# Minibinder trials against a PadR domain protein

The target was the transcription regulator PadR N-terminal domain-containing protein from the TACK group.

Target sequence: MGFGVRRGDFRYLVLMSLSEKPMHGYALIQEIGRTHQRPVSAGLIYPMLQELGDMGLISSEESEGKKIYSLTVEGRKHLDDNSEIIERLRAGKAYAERIGRFSFMKDLQDMQAMVLMNEEGIDEGKITRIQEILTDAKKRMASVVFG

Starting binder sequence: SEEEELEFEAELFGLDDEEEGFTEEDLEEEINDFLYYVGLNEQIKELLEAWVEEGPLSPEAKELAKEVLKEYPEYALDLFKIRYRIRRIRARRR

Folding the sequences together gives this model.
């Protein structure tokens, strides 16, 4: 259930993403989460961007407080030198991308998050009404998914 | 306790590894990136400023969060995670 994220794998996922185009940190979080279906958070990615920058594998350009990260020549070489790891990560990508197109998975997490952000205000009446909403949603969703 | 809540939230949303190396500077970068992502939304900006300055659990911050989430439920997960990280940083100051 609760899964630790392997820092070494995410290093290569960041480099792979930046090999496609420059991105800011939030875009990287969204891209990796969508394409690899792995728990990815700001708490992991932003320190990793700092580390990769210190290693000279990525560079950043700042404008109005926003940093855009790009792969350096050394970063590209690092990817090329670790092709076995890259091949493994790419092999898993196709399935993850098929599931990643199910954008409604985030909607489910949004619903969970909003309840937890106001949990003190959720009385028994609200619990019942939320349960009714979800029961109806499950019934209708099953009709769509299996219909 | 707040620590117990944060541990529950971390497990629930896969945030377990975040305490290693995440800095106040990283939080500032995340907030700026997110504000760009939401189109520099003034209501969300006001909420995030209140969270950073007053703390997300203050009565005023909680009321503002309710208003924002009623209008922008599509950002609930993003805001929850940012709130979590703000709470972790503030807990370290104590």
């Amino acid at each position: 259930m609760g899964f630790g994220v392997r820092r070494g794998d995410f290093r290569y996922l960041v480099l792979m993403s930046l090999s496609e185009k420059p991105m800011h940190g939030y875009a990287l979080i969204q891209e990796i989460g969508r394409t690899h279906q792995r728990p990815v958070s700001a708490g992991l990615i932003y320190p990793m961007l700092q580390e990769l920058g210190d290693m000279g594998l990525i560079s950043s350009e700042e404008s109005e407080g926003k940093k855009i990260y790009s792969l350096t020549v050394e970063g590209r070489k690092h990817l090329d030198d670790n092709s076995e790891i890259i091949e493994r990560l790419r092999a898993g990508k196709a399935y993850a991308e098929r599931i990643g197109r199910f954008s409604f998975m985030k909607d489910l997490q949004d619903m969970q998050a909003m309840v937890l952000m106001n949990e003190e205000g959720i009385d028994e009446g609200k619990i019942t009404r939320i349960q009714e909403i979800l029961t109806d949603a499950k019934k209708r969703m099953a009709s769509v998914v299996f219909g | 306790s707040e620590e117990e809540e944060l541990e529950f939230e971390a497990e629930l949303f896969g945030l377990d590894d975040e305490e290693e190396g995440f800095t106040e500077e990283d939080l500032e970068e995340e907030i700026n990136d997110f504000l760009y992502y939401v189109g520099l939304n003034e209501q969300i900006k006001e909420l995030l400023e209140a969270w950073v300055e007053e703390g997300p659990l203050s009565p005023e911050a909680k009321e503002l969060a309710k208003e924002v989430l009623k209008e922008y439920p599509e950002y609930a997960l993003d805001l929850f995670k940012i709130r979590y990280r703000i709470r972790r940083i503030r807990a370290r100051r104590r």

All structures and binding outcomes here were computed predictions, not measurements.

## Trial 1

The binder received Glu18→Leu/Gly21→Gln/Asp26→Trp/Ala76→Pro. Its loop residue Glu18 had hydrogen-bonded to target Ser41, and Gly21 had grazed target Pro47. Asp26 (helix 2) had rested on target Tyr46, and Ala76 (helix 5) on target Asp110 and Met114.

Predicted effect on affinity: strongly detrimental. No reliable binding pose emerged, so contacts could not explain the loss. The starting design remained the parent sequence.

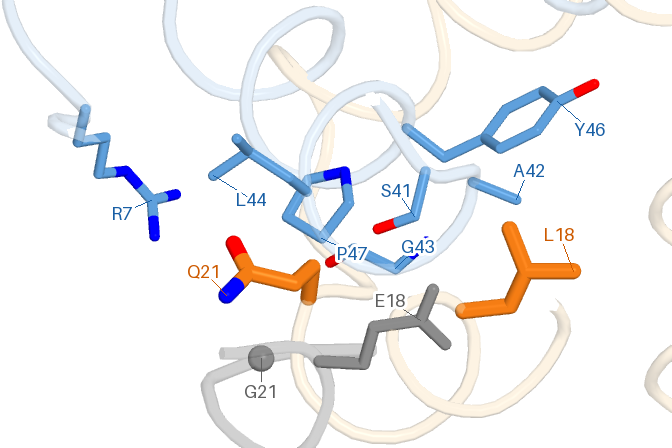
Glu18→Leu/Gly21→Gln overlaid on the earlier pose near target Ser41, Gly43 and Pro47, with old side chains gray, new ones orange and target residues blue. The close-ups each come from a single predicted structure, whose polar contacts are dashed; only those that persist from model to model count as bonds in the text.

## Trial 2

The binder was altered by Asp26→His/Ala65→Gln. Asp26 had touched only target Tyr46, while Ala65 (helix 4) had no lasting contact.

Its predicted grip was thereby tightened. His26 lay against target Tyr46 and Pro47 and hydrogen-bonded to target Gln50. Gln65 reached target Met117 and bonded to its backbone. Both the ring and the longer amide plausibly helped, though their contributions were not separated. This became the parent sequence.

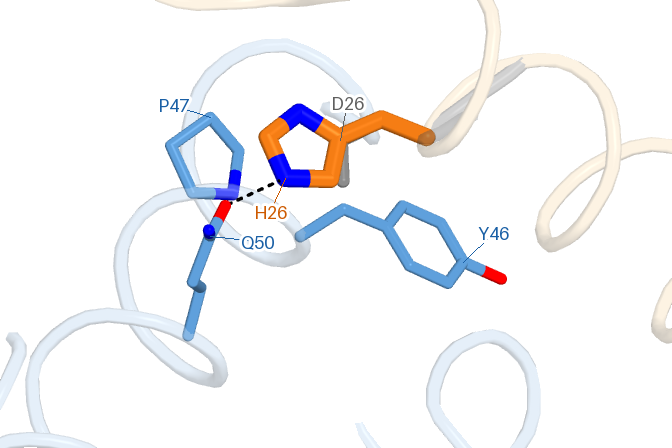
Asp26→His beside target Tyr46, Pro47 and Gln50.

## Trial 3

The changes were Gly21→Lys/Glu30→Leu/Glu74→Gln/Leu77→Ser. In the binder's loops, Gly21 had grazed target Pro47, and Glu74 had made a backbone hydrogen bond to target Lys106. Glu30 (helix 2) had touched target Ala42 and Tyr46. Leu77 (helix 5) had met target Lys106, Gln109 and Asp110, bonding to the last through its backbone.

So edited, the binder was predicted to bind more strongly. Lys21 settled on target Pro47, Leu30 added target Tyr26, and Gln74 kept the backbone bond. Ser77 added a side-chain hydrogen bond to target Asp110, and binder Lys81 gained one to target Gln109. Leucine probably suited the aromatic surface and serine the carboxylate. All four changes entered the parent sequence.

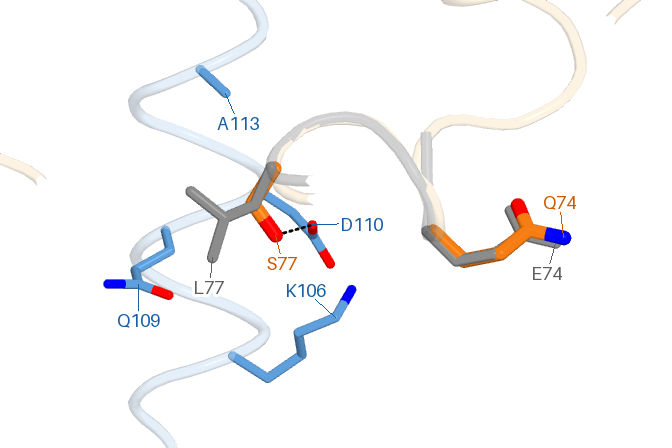
Leu77→Ser/Glu74→Gln beside target Lys106, Gln109 and Asp110.

## Trial 4

This trial made Tyr37→Glu/Gln65→Trp/Ser77→Ala/Arg85→Asp. Binder Tyr37 (helix 2) had covered target Tyr26 and Gln30. Binder Gln65, Ser77 and Arg85 (helix 5) had hydrogen-bonded to target Met117, Asp110 and Ser41, respectively.

Taken together, the changes appeared to disfavor predicted binding. Glu37 bonded to target His24, but the other three side chains lost their hydrogen bonds, which may have outweighed that gain. The parent sequence stood.

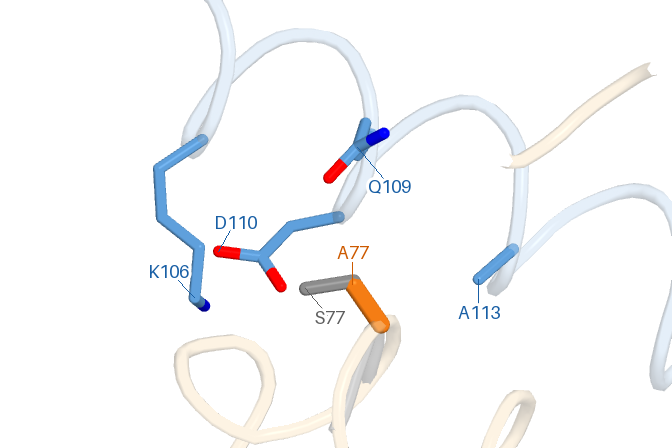
Ser77→Ala beside target Gln109 and Asp110.

## Trial 5

Next came His26→Phe/Ala91→Leu. Binder His26 had engaged target Tyr46, Pro47 and Gln50, while Ala91 (helix 5) had no steady partner.

Once these changes were made, the modelled interaction was roughly preserved. Phe26 touched the same residues without the hydrogen bond, and Leu91 stayed uninvolved. Ring packing therefore seemed more important than that bond. Neither change was kept.

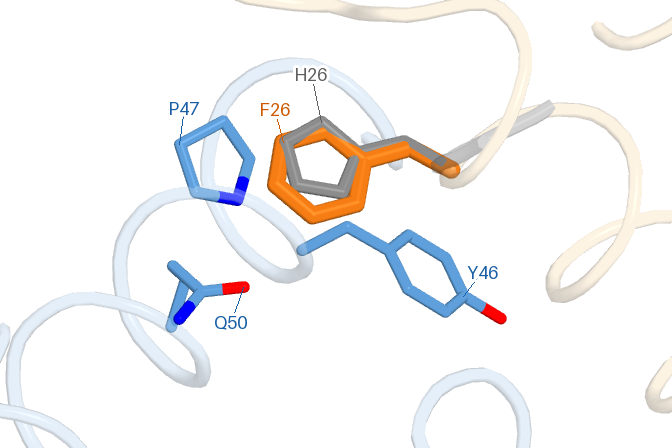
His26→Phe beside target Tyr46, Pro47 and Gln50.

## Trial 6

Phe22→Leu/Phe80→Leu replaced two binder rings. Phe22 (loop) had covered target Ala42, Gly43 and Tyr46, and Phe80 (helix 5) target Ala113, Leu116 and Met117.

The pair left predicted affinity about unchanged. Both leucines retained those partners, suggesting that hydrophobic bulk sufficed. Nearby, binder Glu19 gained hydrogen bonds to target Ser41 and Ala42, while binder Lys21 and Leu30 lost some packing. The parent sequence was retained.

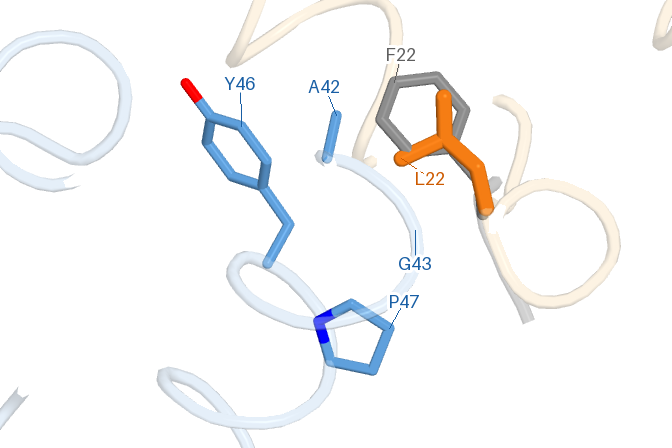
Phe22→Leu beside target Ala42, Gly43 and Tyr46.

## Trial 7

The binder received Phe34→Met/Leu69→Met/Gln74→Arg/Phe80→His. Phe34 (helix 2) had touched target Tyr26, and Gln74 had bonded to target Lys106. Leu69 (helix 4) and Phe80 had shared the patch around target Met117.

Predicted effect on affinity: strongly detrimental. Met34 held its contact, but Met69 only grazed the target, Arg74 lost the backbone bond, and His80 had no stable partner. Polar histidine probably suited the hydrophobic patch poorly, although it was not tested alone. The changes were discarded.

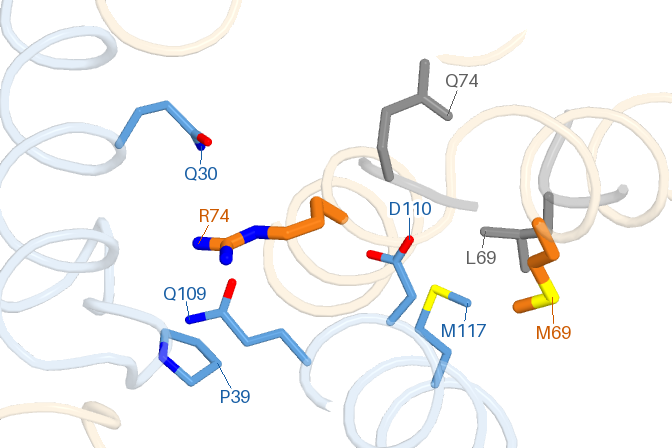
Gln74→Arg/Leu69→Met near target Gln109, Asp110 and Met117, with the old binder overlaid on the new pose.

## Trial 8

The binder was altered by Glu18→Leu/Glu29→Ala. In the parent sequence, Glu18 had formed a salt bridge with target Arg7. Glu29 (helix 2) had lain along target Tyr46 and Lys67 and hydrogen-bonded to target Tyr69.

The modelled grip was thereby loosened. Leu18 merely brushed target Arg7, and Ala29 retained only target Tyr46. Shorter reach at binder position 29 was one plausible cause, alongside the lost salt bridge. Neither change was kept.

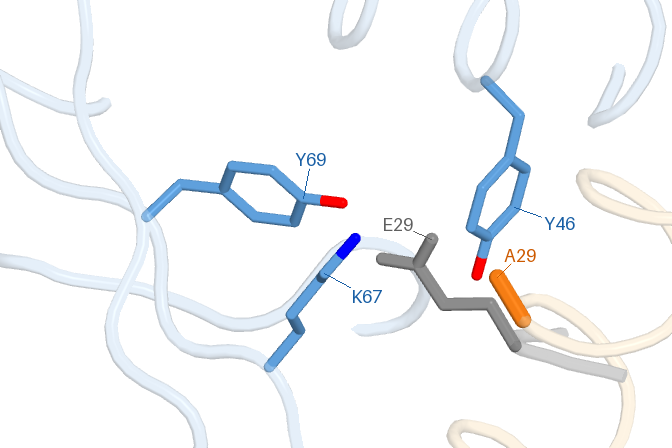
Glu29→Ala beside target Tyr46, Lys67 and Tyr69.

## Trial 9

Asp17→Gln/Phe22→Glu changed the binder's first loop. Asp17 had lacked a steady contact, whereas Phe22 had covered target Ala42, Gly43 and Tyr46.

With these changes, the binder was expected to bind less strongly. Gln17 remained uninvolved, and Glu22 touched only target Gly43. A carboxylate was probably a poor cover for this largely nonpolar surface. The parent sequence stood.

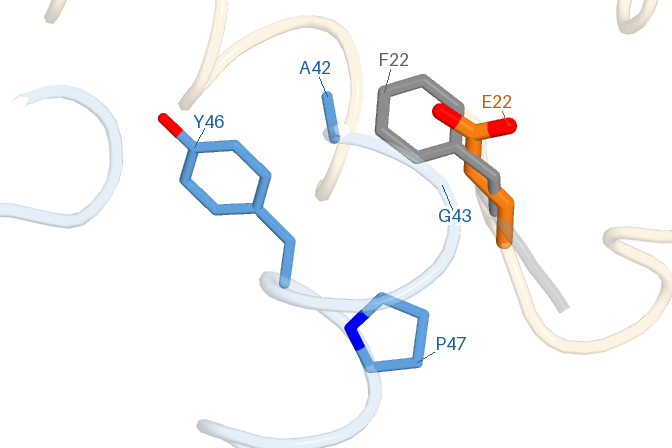
Phe22→Glu beside target Ala42, Gly43 and Tyr46.

## Trial 10

Leu30→Ala/Asp33→Asn fell in binder helix 2. Leu30 had touched target Tyr26, Ala42 and Tyr46. Asp33 had rested on target His24 and hydrogen-bonded to the target's Tyr46 and Gly25 backbone.

Taken as a pair, the changes appeared to disfavor modelled binding. Ala30 reached only target Tyr46, and Asn33 lost the backbone bond, perhaps because an amide is a weaker acceptor than a carboxylate. Either loss could have mattered. Both changes were dropped.

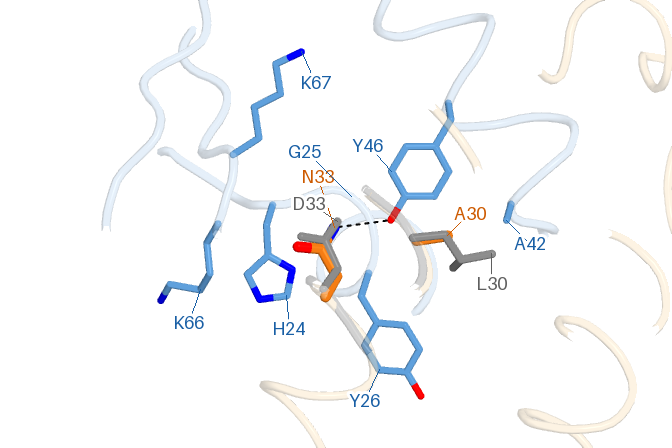
Asp33→Asn/Leu30→Ala beside target Gly25, Tyr26, Ala42 and Tyr46.

## Trial 11

The changes were Glu18→Gln/Lys62→Gln. Binder Glu18 and Lys62 (helix 4) had formed salt bridges with target Arg7 and Glu120, respectively.

Once both were made, the predicted interaction stayed much as in the parent sequence. Gln18 grazed target Gly43 and Leu44, and Gln62 had no regular partner. The bridges apparently added little, as is common when water competes for charged groups. Neither change was adopted.

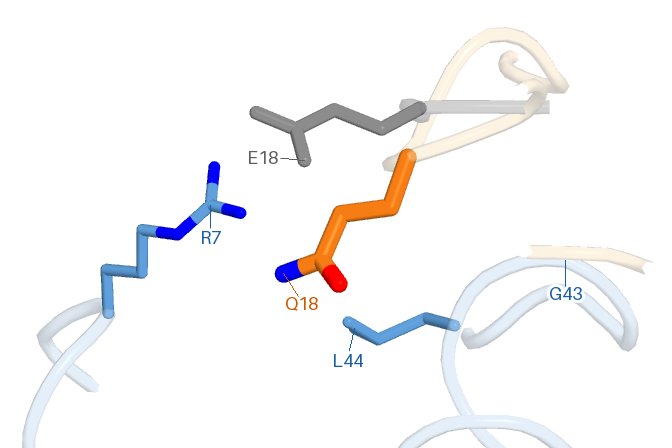
Glu18→Gln near target Arg7, Gly43 and Leu44.

## Trial 12

This trial made Lys21→Phe/His26→Tyr/Tyr36→Trp/Ala76→Tyr. Binder Lys21 had touched target Pro47, and His26 target Tyr46, Pro47 and Gln50. Binder Tyr36 (helix 2) had met target Lys66, and Ala76 target Asp110.

The set lowered predicted affinity. Phe21 lost contact and the binder's new Tyr26 lacked the hydrogen bond, while Trp36 kept its partner and Tyr76 added target Met114. Since that bond had seemed dispensable in trial 5, the contacts offered no clear explanation. The parent sequence stood.

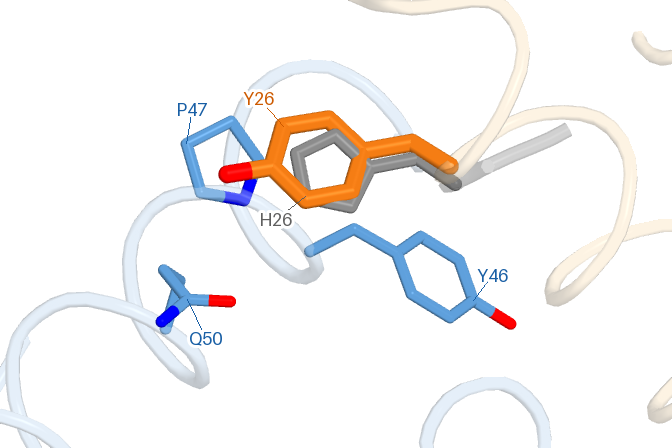
His26→Tyr beside target Tyr46, Pro47 and Gln50.

## Trial 13

The binder received Asp17→Tyr/Glu29→Gln/Asn32→Val/Asp78→Glu. Asp17 had been uninvolved, Glu29 had bonded to target Tyr69, and Asn32 (helix 2) had grazed target Gly65. Asp78 (helix 5) had hydrogen-bonded to target Tyr26 and paired with target Lys106.

Expected effect on affinity: detrimental. Tyr17 stayed free, Gln29 shifted its bond to the target's Gly65 backbone, and Val32 met target Gly65 and Lys66. Glu78 kept the salt bridge but lost the hydrogen bond, possibly through its extra length. No single cause was isolated, and nothing was kept.

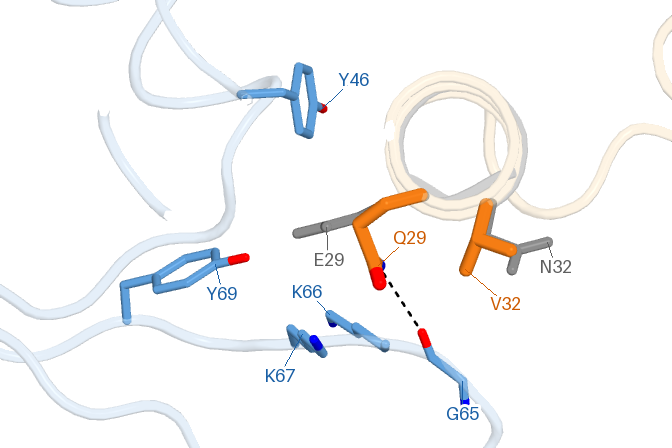
Glu29→Gln/Asn32→Val beside target Gly65, Lys66, Lys67 and Tyr69.

## Trial 14

The binder was altered by Tyr36→Arg/Lys62→Arg. Tyr36 had leaned on target Lys66, and Lys62 had paired with target Glu120.

Its predicted grip stayed about as it was. Arg36 touched target His24 and Lys66, and Arg62 maintained the salt bridge. Arginine's long, charged side chain seemed able to fill both roles. The parent sequence was retained.

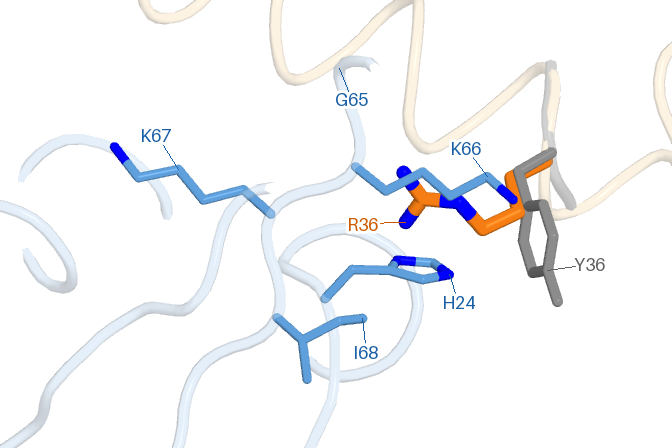
Tyr36→Arg beside target His24 and Lys66.

## Trial 15

Next came Glu29→Asp/Asp33→Asn. Binder Glu29 had engaged target Tyr46, Lys67 and Tyr69, and binder Asp33 target His24, Gly25 and Tyr46.

So edited, the binder was predicted to bind less strongly. Asp29 reached only target Tyr46, and Asn33 again lacked the bond to target Gly25. Charge apparently could not replace length at position 29, nor shape replace charge at 33, though the two effects were not separated. Both changes were dropped.

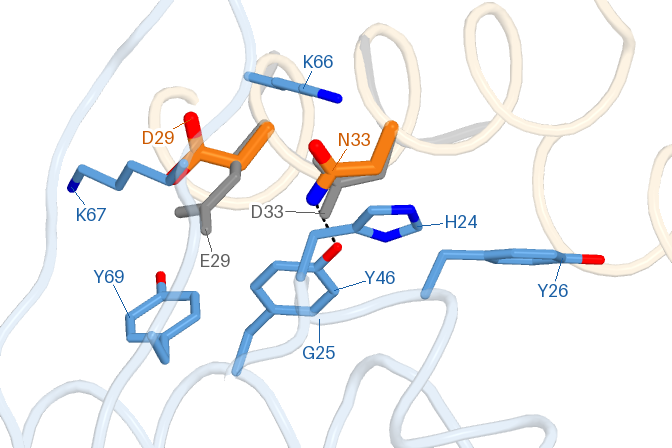
Asp33→Asn/Glu29→Asp beside target Gly25, Tyr46, Lys67 and Tyr69.

## Trial 16

The changes were Phe13→Ile/Glu25→Gly/Tyr36→Gln/Gln65→Phe. Binder Phe13 (helix 1) had spanned target Gln109, Gln112, Ala113 and Leu116, while binder Glu25 (helix 2) had no steady contact. Tyr36 had touched target Lys66, and Gln65 had bonded to target Met117.

Taken together, they appeared to disfavor computed binding. Ile13 lost its contacts, Phe65 packed without the hydrogen bond, and Gln36 added target His24. The two losses probably contributed, and glycine may have destabilized helix 2. The parent sequence stood.

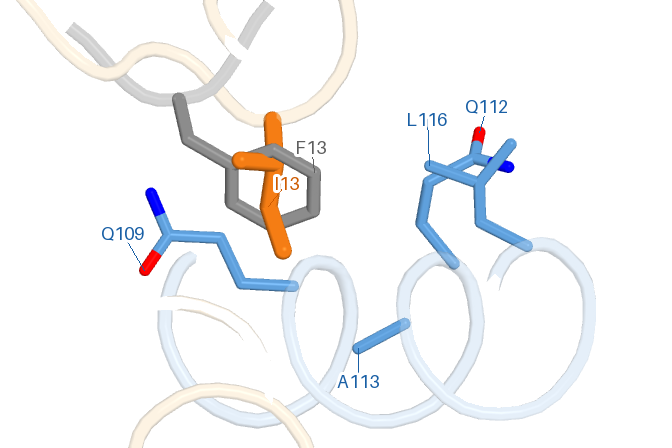
Phe13→Ile near target Gln109, Gln112, Ala113 and Leu116.

## Trial 17

This trial made Glu29→Ile/Arg83→Met. Binder Glu29 had lain against target Tyr46 and Lys67 while bonding to target Tyr69. Binder Arg83 (helix 5) had touched target Met117.

Once these changes were made, the modelled interaction was essentially preserved. Ile29 kept the packing without the hydrogen bond, and Met83 still met target Met117. Both positions seemed to contribute mainly through their hydrocarbon portions. Neither change was adopted.

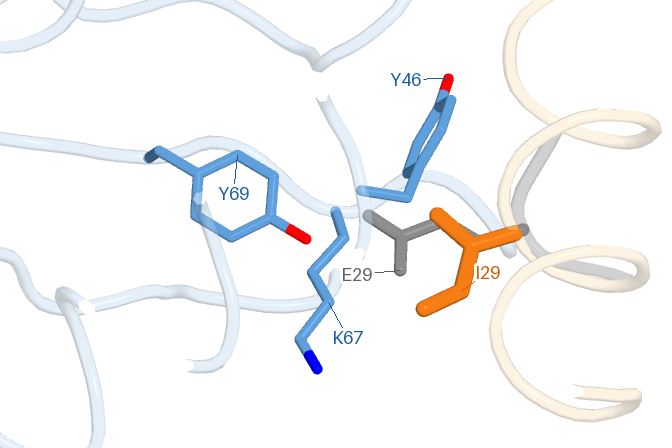
Glu29→Ile beside target Tyr46, Lys67 and Tyr69.

## Trial 18

The binder received His26→Ser/Lys81→Tyr. His26 had engaged target Tyr46, Pro47 and Gln50, and Lys81 (helix 5) had hydrogen-bonded to target Gln109.

The pair lowered predicted affinity. Ser26 scarcely reached target Tyr46, and Tyr81 found no stable partner. Lost ring packing was a likely cause, although the missing Lys81 bond could have contributed. Both changes were discarded.

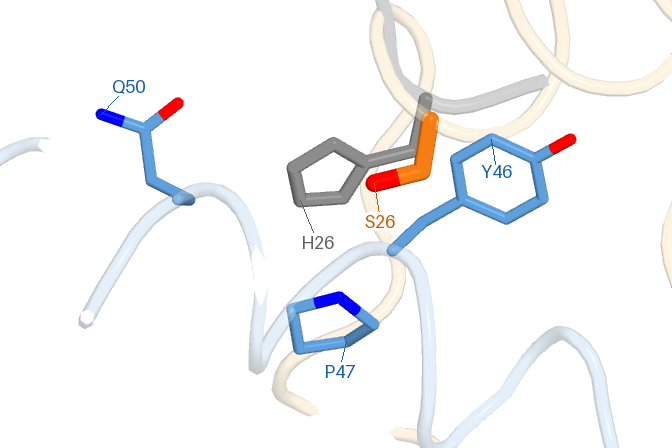
His26→Ser beside target Tyr46, Pro47 and Gln50.

## Final design and what the target wants

The best design came from trial 3 and carried Gly21→Lys/Asp26→His/Glu30→Leu/Ala65→Gln/Glu74→Gln/Leu77→Ser. It was predicted to bind far better than the start, with a confidently modelled interface.

Final binder sequence: SEEEELEFEAELFGLDDEEEKFTEEHLEELINDFLYYVGLNEQIKELLEAWVEEGPLSPEAKELQKEVLKEYPQYASDLFKIRYRIRRIRARRR

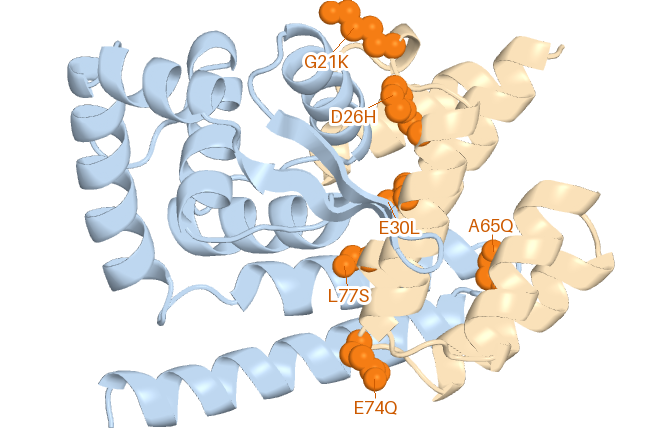
The final complex, with the target pale blue, the binder pale orange and side chains that differ from the start as orange spheres.

Around target Tyr46, the predictions favored nonpolar packing: phenylalanine or leucine at binder position 22, histidine or phenylalanine at 26, and leucine at 30. At binder position 29, glutamate and isoleucine both served, each reaching target Lys67. Along the target helix bearing Ala113, Leu116 and Met117, the predictions favored binder Phe13 and either phenylalanine or leucine at 80.

The favored designs also held closely fitted hydrogen bonds, from binder Asp33 and Gln65 to the target backbone at Gly25 and Met117, and from binder Ser77 and Asp78 to target Asp110 and Tyr26. The salt bridges from binder positions 18 and 62 appeared dispensable.

The predictions disfavored binders with small side chains at 26, 29 or 30, polar ones at 22 or 80, asparagine at 33, or aromatics at 65. Because every trial combined changes, each of these preferences remained an inference.